# Side-chain changes in a nanobody against DNA topoisomerase IV

The target is DNA topoisomerase IV from Flavobacteriaceae.

Target sequence: MKKIILLFCAFAMASCYEAKHDCTDFKTGKFVSEVTINGVKKSTTSIRTDALVIETYEGKTDTATIRWVNDCEYILQKLHPKNMAEKQAISIRILTTLEKKYTFEFGIVGSDARQKGTATQIN

Starting nanobody (numbered sequentially, not by an antibody scheme): EVQLVESGGGLVQPGRSLTLSCAASGFTVGKKVMGWYRQAPGKQRELVAAIDGGVTNDADSVKGRFTISRDNAKNSIYLQMNSLRPEDTALYYCAAIETEPDWRQYWGQGTQVTVSS

A model of the two together, with the target as the first chain:
């Protein structure tokens, strides 16, 4: 029993080297993001730079400022909010990364309500 | 070849005004997203003002004092800097985002603004 457990743990330790993931690989680039809100799947394309994000949804573009609060968490604020709801900043936390994809949770800054999505870096 | 060339920096006294210019070549300023950034010694580069179509946004630290503008005929953007303070001392950069055919971000070489008594 102990001998089998020790051998399994040693083998598992050698086999459990994870692929390196680093949230900073996603600081800039072009992304396709998918979220489900109230049962409706939504997909957007975005261009992310060091200070700005240009999002395209259904042929319309919108620009936001981006600020990273740590390596894996960033805040979006619309450049020109069209209503009071759009004035609210959105917090995004990267949860997992794999190659060119990451999963995230997001919500209004100061709210406990969080929703999840996925993003794929396409260049 | 895309180039962005800043000018208009210099040494000015607190409370005075300065206008920075950014001339673009190889790139049409038009409806592109462009901005002014600054980097003070020992600090990270920060966005000061951005322009996207007819919409502008200013950083909180300069709101009410700085104004970004665009002149399509001269293929240029400007930063009007009023009521300058010593904390506005920095190297100021012009930047542009081109989204087609592939996205790219372009930077100028920077122009120094020093606000000192």
């Amino acid at each position: 029993m102990k001998k089998i457990i020790l051998l399994f743990c040693a083998f598992a330790m050698a086999s459990c080297y994870e692929a390196k993931h680093d949230c900073t690989d996603f600081k800039t680039g072009k992304f396709v993001s998918e979220v489900t809100i109230n049962g409706v799947k939504k997909s957007t394309t975005s261009i992310r730079t060091d200070a700005l994000v240009i999002e395209t949804y259904e042929g319309k573009t919108d620009t936001a400022t981006i600020r990273w609060v740590n390596d894996c968490e960033y805040i979006l604020q619309k450049l020109h909010p069209k209503n009071m709801a759009e004035k609210q900043a959105i917090s995004i936390r990267i949860l997992t990364t794999l190659e060119k994809k990451y999963t995230f949770e997001f919500g209004i800054v100061g709210s406990d309500a969080r929703q999840k999505g996925t993003a794929t870096q396409i260049n | 070849e895309v180039q962005l060339v800043e000018s208009g920096g210099g040494l000015v006294q607190p409370g005075r005004s300065l206008t920075l210019s950014c001339a673009a070549s190889g790139f049409t300023v038009g409806k592109k997203v462009m901005g002014w950034y600054r980097q003070a010694p020992g600090k990270q580069r920060e966005l000061v003002a951005a322009i996207d179509g007819g919409v502008t946004n200013d950083a909180d630290s300069v709101k009410g004092r700085f104004t970004i503008s665009r002149d399509n005929a001269k293929n240029s953007i400007y930063l009007q800097m009023n009521s300058l303070r010593p904390e506005d001392t920095a190297l100021y950069y012009c930047a542009a985002i081109e989204t087609e055919p592939d996205w790219r971000q372009y930077w100028g070489q920077g122009t120094q603004v020093t606000v000192s008594s």

All structures, and whether each change helps or hurts binding, are computed predictions that no measurement has confirmed.

## CDR2 and CDR3 against the target's strands

The first variant changes binder Asp52 to Ser in CDR2, where the aspartate hydrogen-bonds to target Thr63. It scores below the parent, meaning the best design so far, which here is the starting nanobody. The variant cannot be placed reliably on the target, so its contacts are unknown. Serine may be too short to replace the carboxylate as a hydrogen-bond partner.

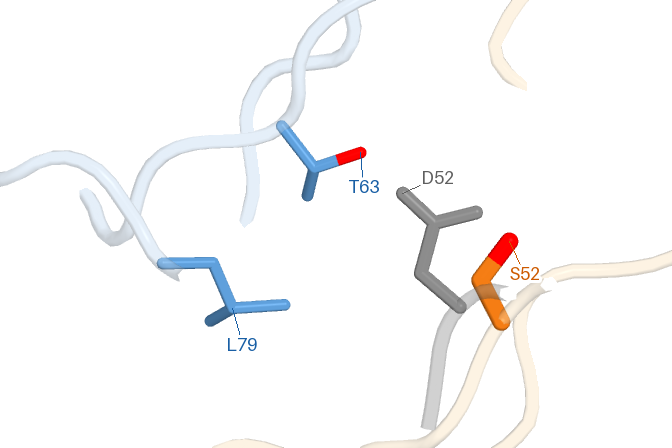
Asp52 to Ser, overlaid on the parent's pose, with the old side chain in gray, the new one in orange and target Thr63 and Leu79 in blue. Only one of the repeated predictions is pictured each time, with dashes for its possible hydrogen bonds; the text counts only contacts that most of the models share.

In CDR3, Trp103 to Tyr alters a residue that lies against target Gly29 and Ile47 and hydrogen-bonds to Asn123. The change is predicted to destabilize the complex, and tryptophan stays. No dependable binding geometry emerges, but the smaller ring plausibly covers less of this strand surface than the indole does.

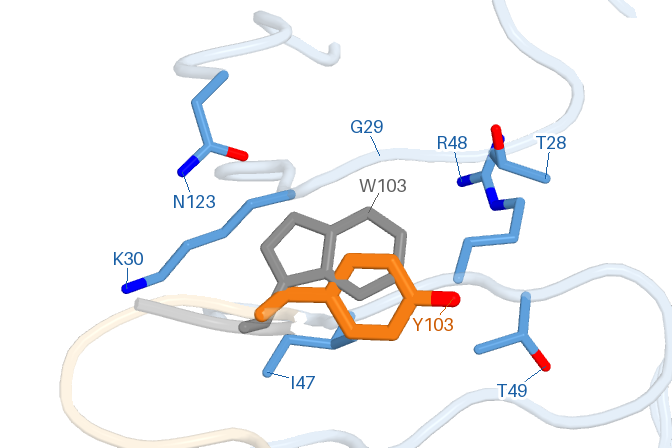
Trp103 to Tyr, overlaid on the parent's pose, near target Gly29, Lys30, Ile47 and Asn123.

Binder Asp52 to Arg reverses the charge of the side chain that hydrogen-bonds to target Thr63. The result is a predicted loss, and the variant's position on the target is uncertain. Arginine is much longer and donates hydrogen bonds where aspartate accepts them, so it probably cannot reproduce the original interaction.

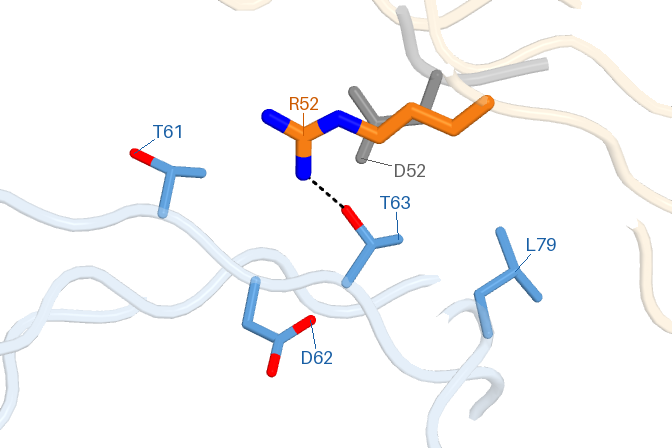
Asp52 to Arg beside target Thr61, Asp62, Thr63 and Leu79.

## The Leu52 patch and the His80 loop of the target

Thr56 to Gln lengthens a CDR2 side chain that has no consistent contact with the target. This variant scores far above the parent and takes its place. Gln56 makes no consistent contact either, so the contacts do not explain the gain. An effect on the conformation of CDR2 is one possibility.

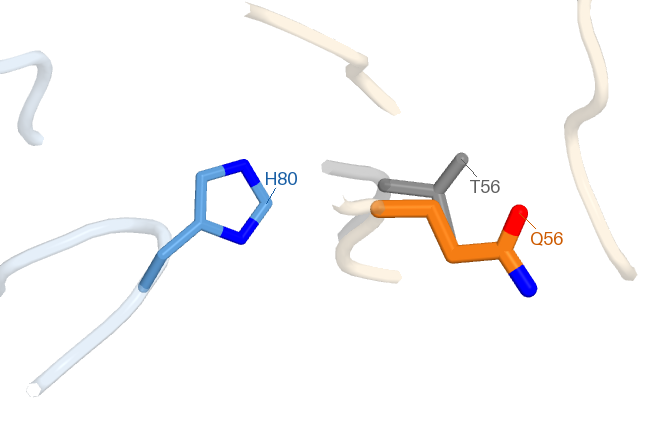
Thr56 to Gln, shown with target His80.

With Gln56 carried forward, Ala50 to Leu enlarges a CDR2 residue that nestles against target Leu52 and Leu79. The change is expected to hurt considerably, and the complex no longer has a well-defined arrangement. The two target leucines seem to leave room for a methyl group but little more, even when the added bulk is hydrophobic.

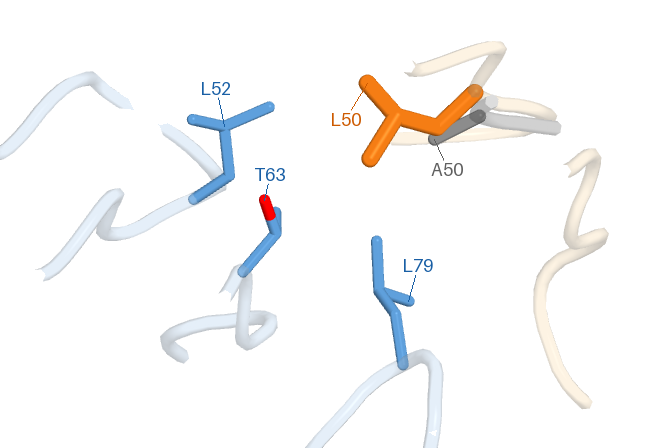
Ala50 to Leu among target Leu52, Thr63 and Leu79.

Asp52 to Ser recurs in the Gln56 parent, where the aspartate rests against target Thr63, hydrogen-bonds to Thr63 and His80, and lies near the like-charged Asp62. The variant is inferior by the score. Ser52 keeps the bond to Thr63 but lacks the one to His80, a loss that apparently outweighs any relief of charge repulsion.

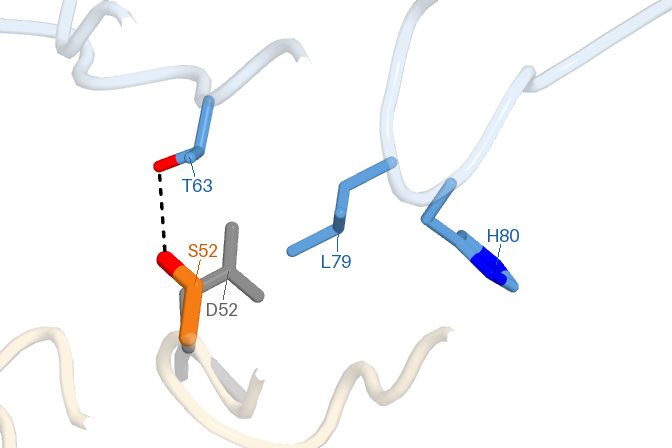
Asp52 to Ser with target Thr63, Leu79 and His80.

Val55 to Asp puts a charge on a CDR2 residue that leans on target His80 and hydrogen-bonds to it through the backbone. The predicted loss is large, and no reliable placement is obtained. A carboxylate here may be costly to shield from water, or may crowd negative charge near binder Asp52.

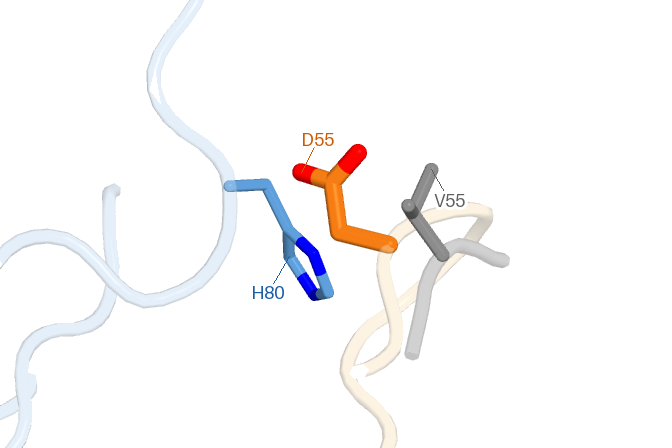
Val55 to Asp, overlaid on the parent's pose, next to target His80.

In CDR1, Val33 to Leu adds one carbon to a side chain in contact with target Ile54. The variant scores far below the parent, with its binding mode unresolved. The fit against this strand is probably close enough that leucine's longer reach and different branching push the surfaces apart.

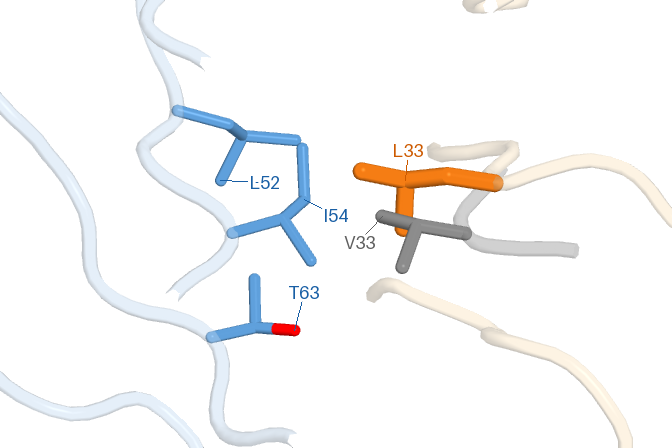
Val33 to Leu facing target Leu52, Ile54 and Thr63.

Binder Val55 to Gly removes the side chain that rests on target His80, at a position whose backbone also bonds to that histidine. The change is predicted to stabilize the complex greatly, and Gly55 joins Gln56 in the parent. Glycine only grazes target Leu79 and His80, so added contact is not the explanation. It may let the CDR2 turn adopt backbone angles that are strained for other residues.

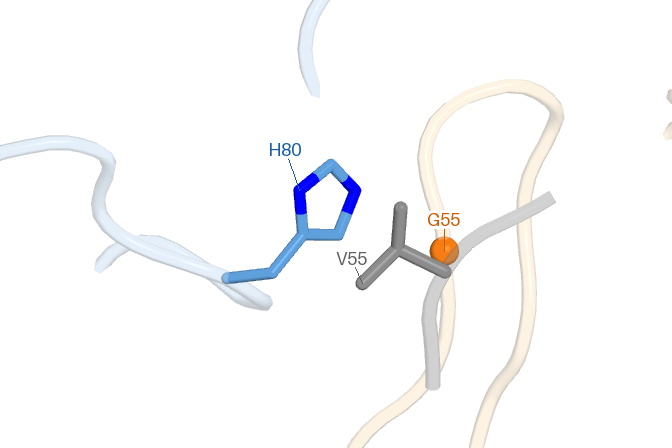
Val55 to Gly next to target His80.

## The rim and the hydrophobic contacts

Pro101 to Gly loosens the CDR3 backbone at a residue with no persistent target contact. The variant scores about level with the parent, and proline is retained. Gly101 brushes target Lys30, but neither that contact nor the added flexibility appears to matter much.

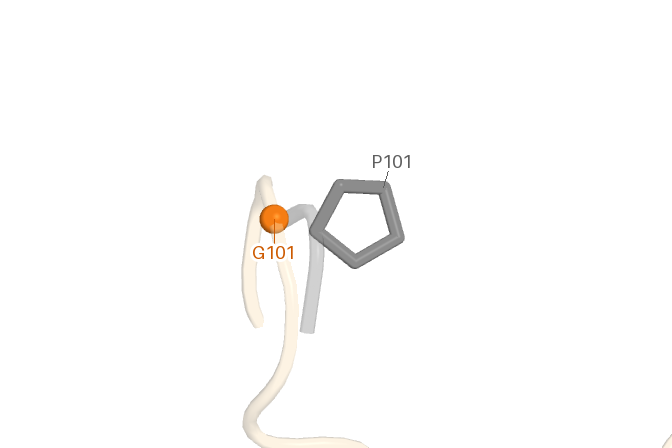
Pro101 to Gly, with no target residue near enough to be drawn.

Gly54 to Leu adds a hydrophobic side chain where CDR2 makes only glancing contact with target His80. The score is essentially unchanged, and the change is not kept. Leu54 does settle against His80, but a contact at the rim may bury too little surface to give a net benefit.

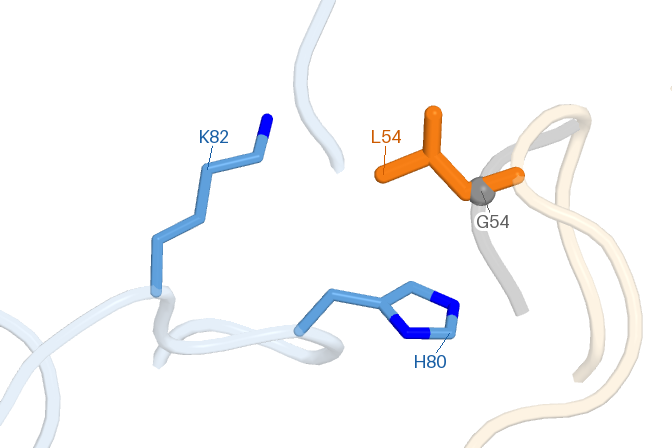
Gly54 to Leu near target His80 and Lys82.

Val33 to Tyr places an aromatic ring at the CDR1 position that meets target Ile54. This is predicted to destabilize the complex severely, and the variant has no trustworthy docked structure. Together with the leucine result, it suggests that the space beside Ile54 suits only a compact side chain.

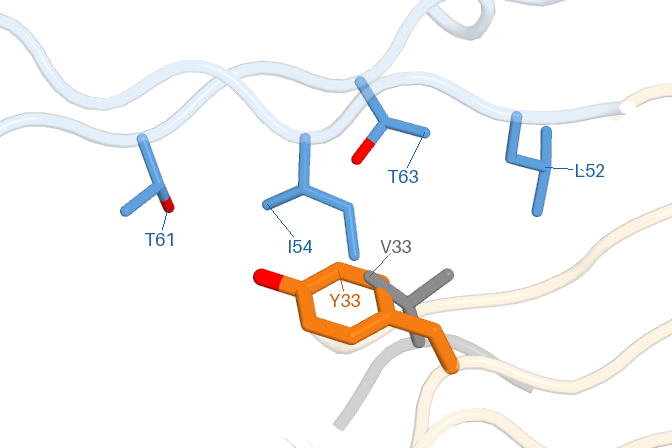
Val33 to Tyr facing target Leu52, Ile54, Thr61 and Thr63.

Binder Trp103 to Asn substitutes a small amide for the indole, which in this parent covers target Gly29, Lys30 and Ile47. The variant scores below the parent. Asn103 reaches only Ile47, which supports the inference from tyrosine that this surface favors a broad, flat side chain.

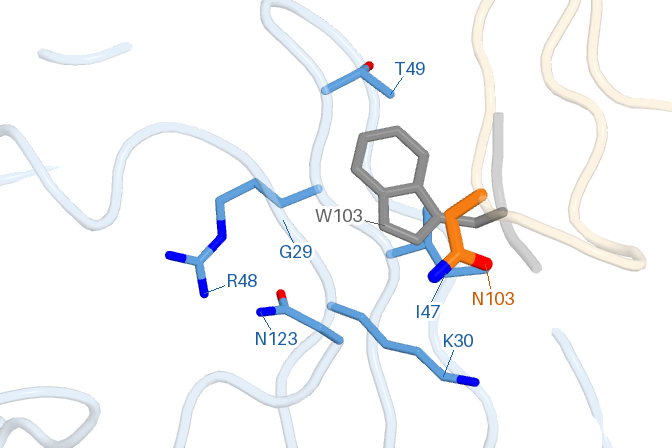
Trp103 to Asn near target Gly29, Lys30, Ile47 and Asn123.

Gly54 to Asn introduces a polar side chain at the CDR2 position that skims target His80. Neither a gain nor a loss is predicted, so glycine remains. Asn54 lies against His80 much as leucine does, and the similar outcomes for such different residues suggest a tolerant position.

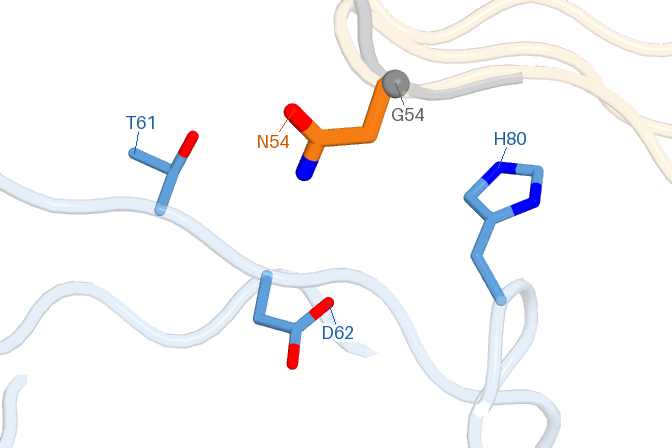
Gly54 to Asn with target Thr61, Asp62 and His80.

## Polar positions in CDR2 and CDR3

Gln56 to Ser shortens a CDR2 residue that now makes marginal contact with target His80. The variant is superior by the score and becomes the parent. Ser56 touches His80 just as lightly, and binder Asp52 loses its contact with target Leu79, so the contacts offer no clear explanation. A small, unbranched residue may suit the turn beside Gly55.

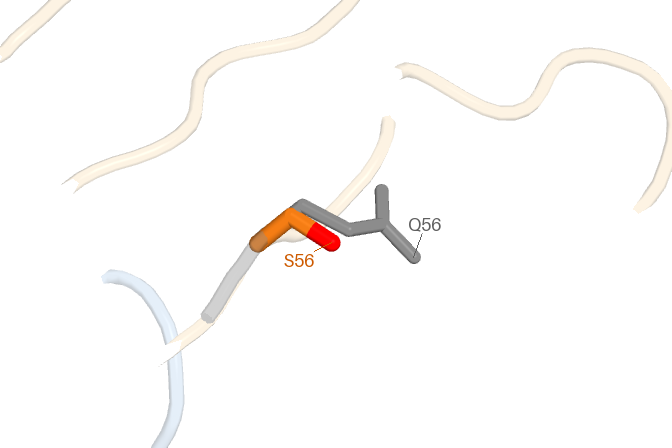
Gln56 to Ser, with no target residue close enough to appear.

Gln105 to Arg brings a positive charge to a CDR3 position that sits against target Thr49. The change is expected to hurt and is dropped. Arg105 keeps the Thr49 contact and forms a salt bridge with target Asp50, but binder Arg45 loses its own bridge to that aspartate. Binder Tyr37 also parts from target Ala51, and binder Ile97 from Thr49. The new arginine seems to compete for an existing partner while disturbing the neighboring packing.

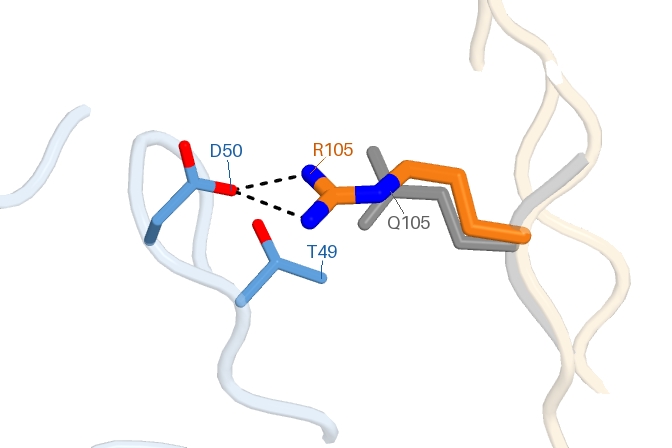
Gln105 to Arg beside target Thr49 and Asp50.

Asp52 to Ser is next made in the parent carrying Gly55 and Ser56. Here the aspartate fits against target Thr63 and His80 and hydrogen-bonds to both, still close to Asp62. The outcome is a large predicted loss. Ser52 makes neither bond and has only faint contact with target Thr63 and Leu79, which suggests that this version of CDR2 depends heavily on the aspartate as an anchor.

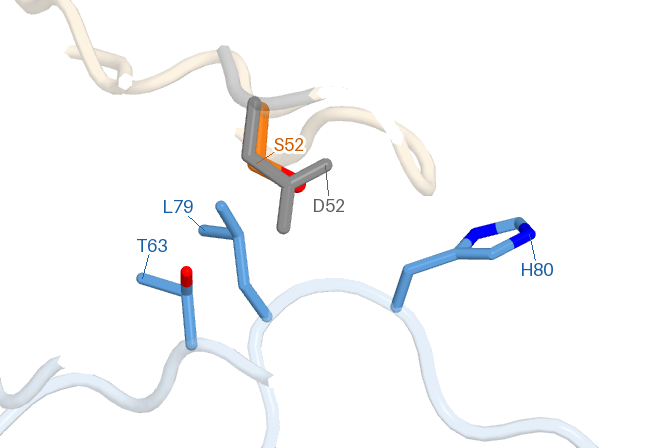
Asp52 to Ser among target Thr63, Leu79 and His80.

Asp102 to Thr removes a charge from a CDR3 residue that lightly touches target Asn123. The variant scores below the parent and is not kept. Thr102 has no lasting target contact, and the interface shifts elsewhere. Binder Val33 gains contact with target Thr63 and binder Ile97 with target Ile47, while binder Thr99 moves from Ile47 to Ile54. Binder Asp52 is no longer close to target Asp62, and the salt bridge from binder Arg45 to target Asp50 disappears. Asp102 may therefore act indirectly, by shaping CDR3 and the way the nanobody sits.

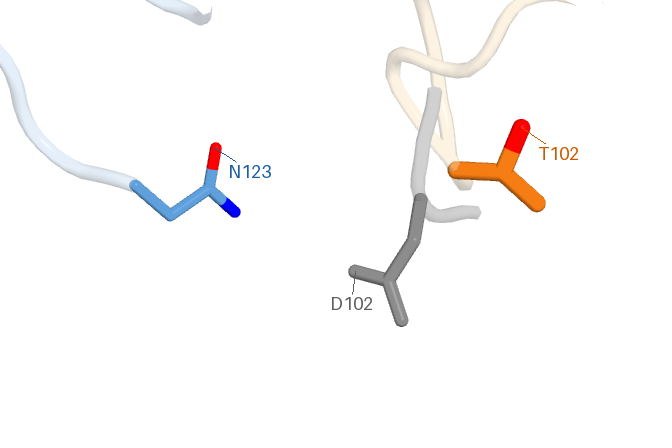
Asp102 to Thr near target Asn123.

## The whole interface

The best design of the series carries Val55 to Gly and Thr56 to Ser. It scores far above the starting nanobody, and its interface is predicted with confidence.

Final sequence: EVQLVESGGGLVQPGRSLTLSCAASGFTVGKKVMGWYRQAPGKQRELVAAIDGGGSNDADSVKGRFTISRDNAKNSIYLQMNSLRPEDTALYYCAAIETEPDWRQYWGQGTQVTVSS

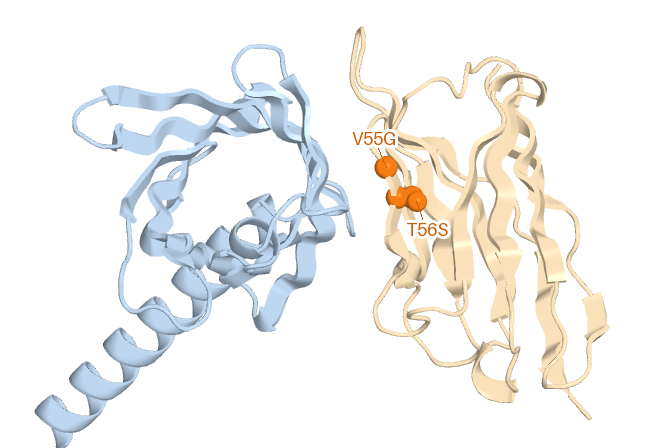
The final complex, with the target in pale blue, the binder in pale orange and the changed positions, Gly55 and Ser56, as orange spheres.

The predictions favor a close hydrophobic fit over target Ala51, Leu52, Ile54 and Leu79, supplied by binder Val33, Tyr37, Leu47, Ala50 and Ile97. Positions 33 and 50 do best with compact side chains, as every enlargement tried there brings a large predicted loss. Binder position 103 instead favors the broad ring of tryptophan over target Gly29 and Ile47, with binder Thr99 also contacting Ile47.

Among the polar contacts, binder position 52 favors an aspartate that hydrogen-bonds to target Thr63 and His80, despite the nearby Asp62. The backbone of binder Gly55 also bonds to His80, and binder Asn57 bonds to the backbone of target Leu79. Glycine at 55 and serine at 56 score best among the residues tried, probably through loop shape. Framework Arg45 pairs with target Asp50 while binder Gln105 rests on target Thr49.

The predictions argue against added bulk at binder positions 33 and 50, serine or arginine at 52, a negative charge at 55 and a smaller residue at 103. They also disfavor Arg105 and Thr102, both of which come with loss of the Arg45 salt bridge. Extra contact from positions 54 and 101 brings no predicted benefit.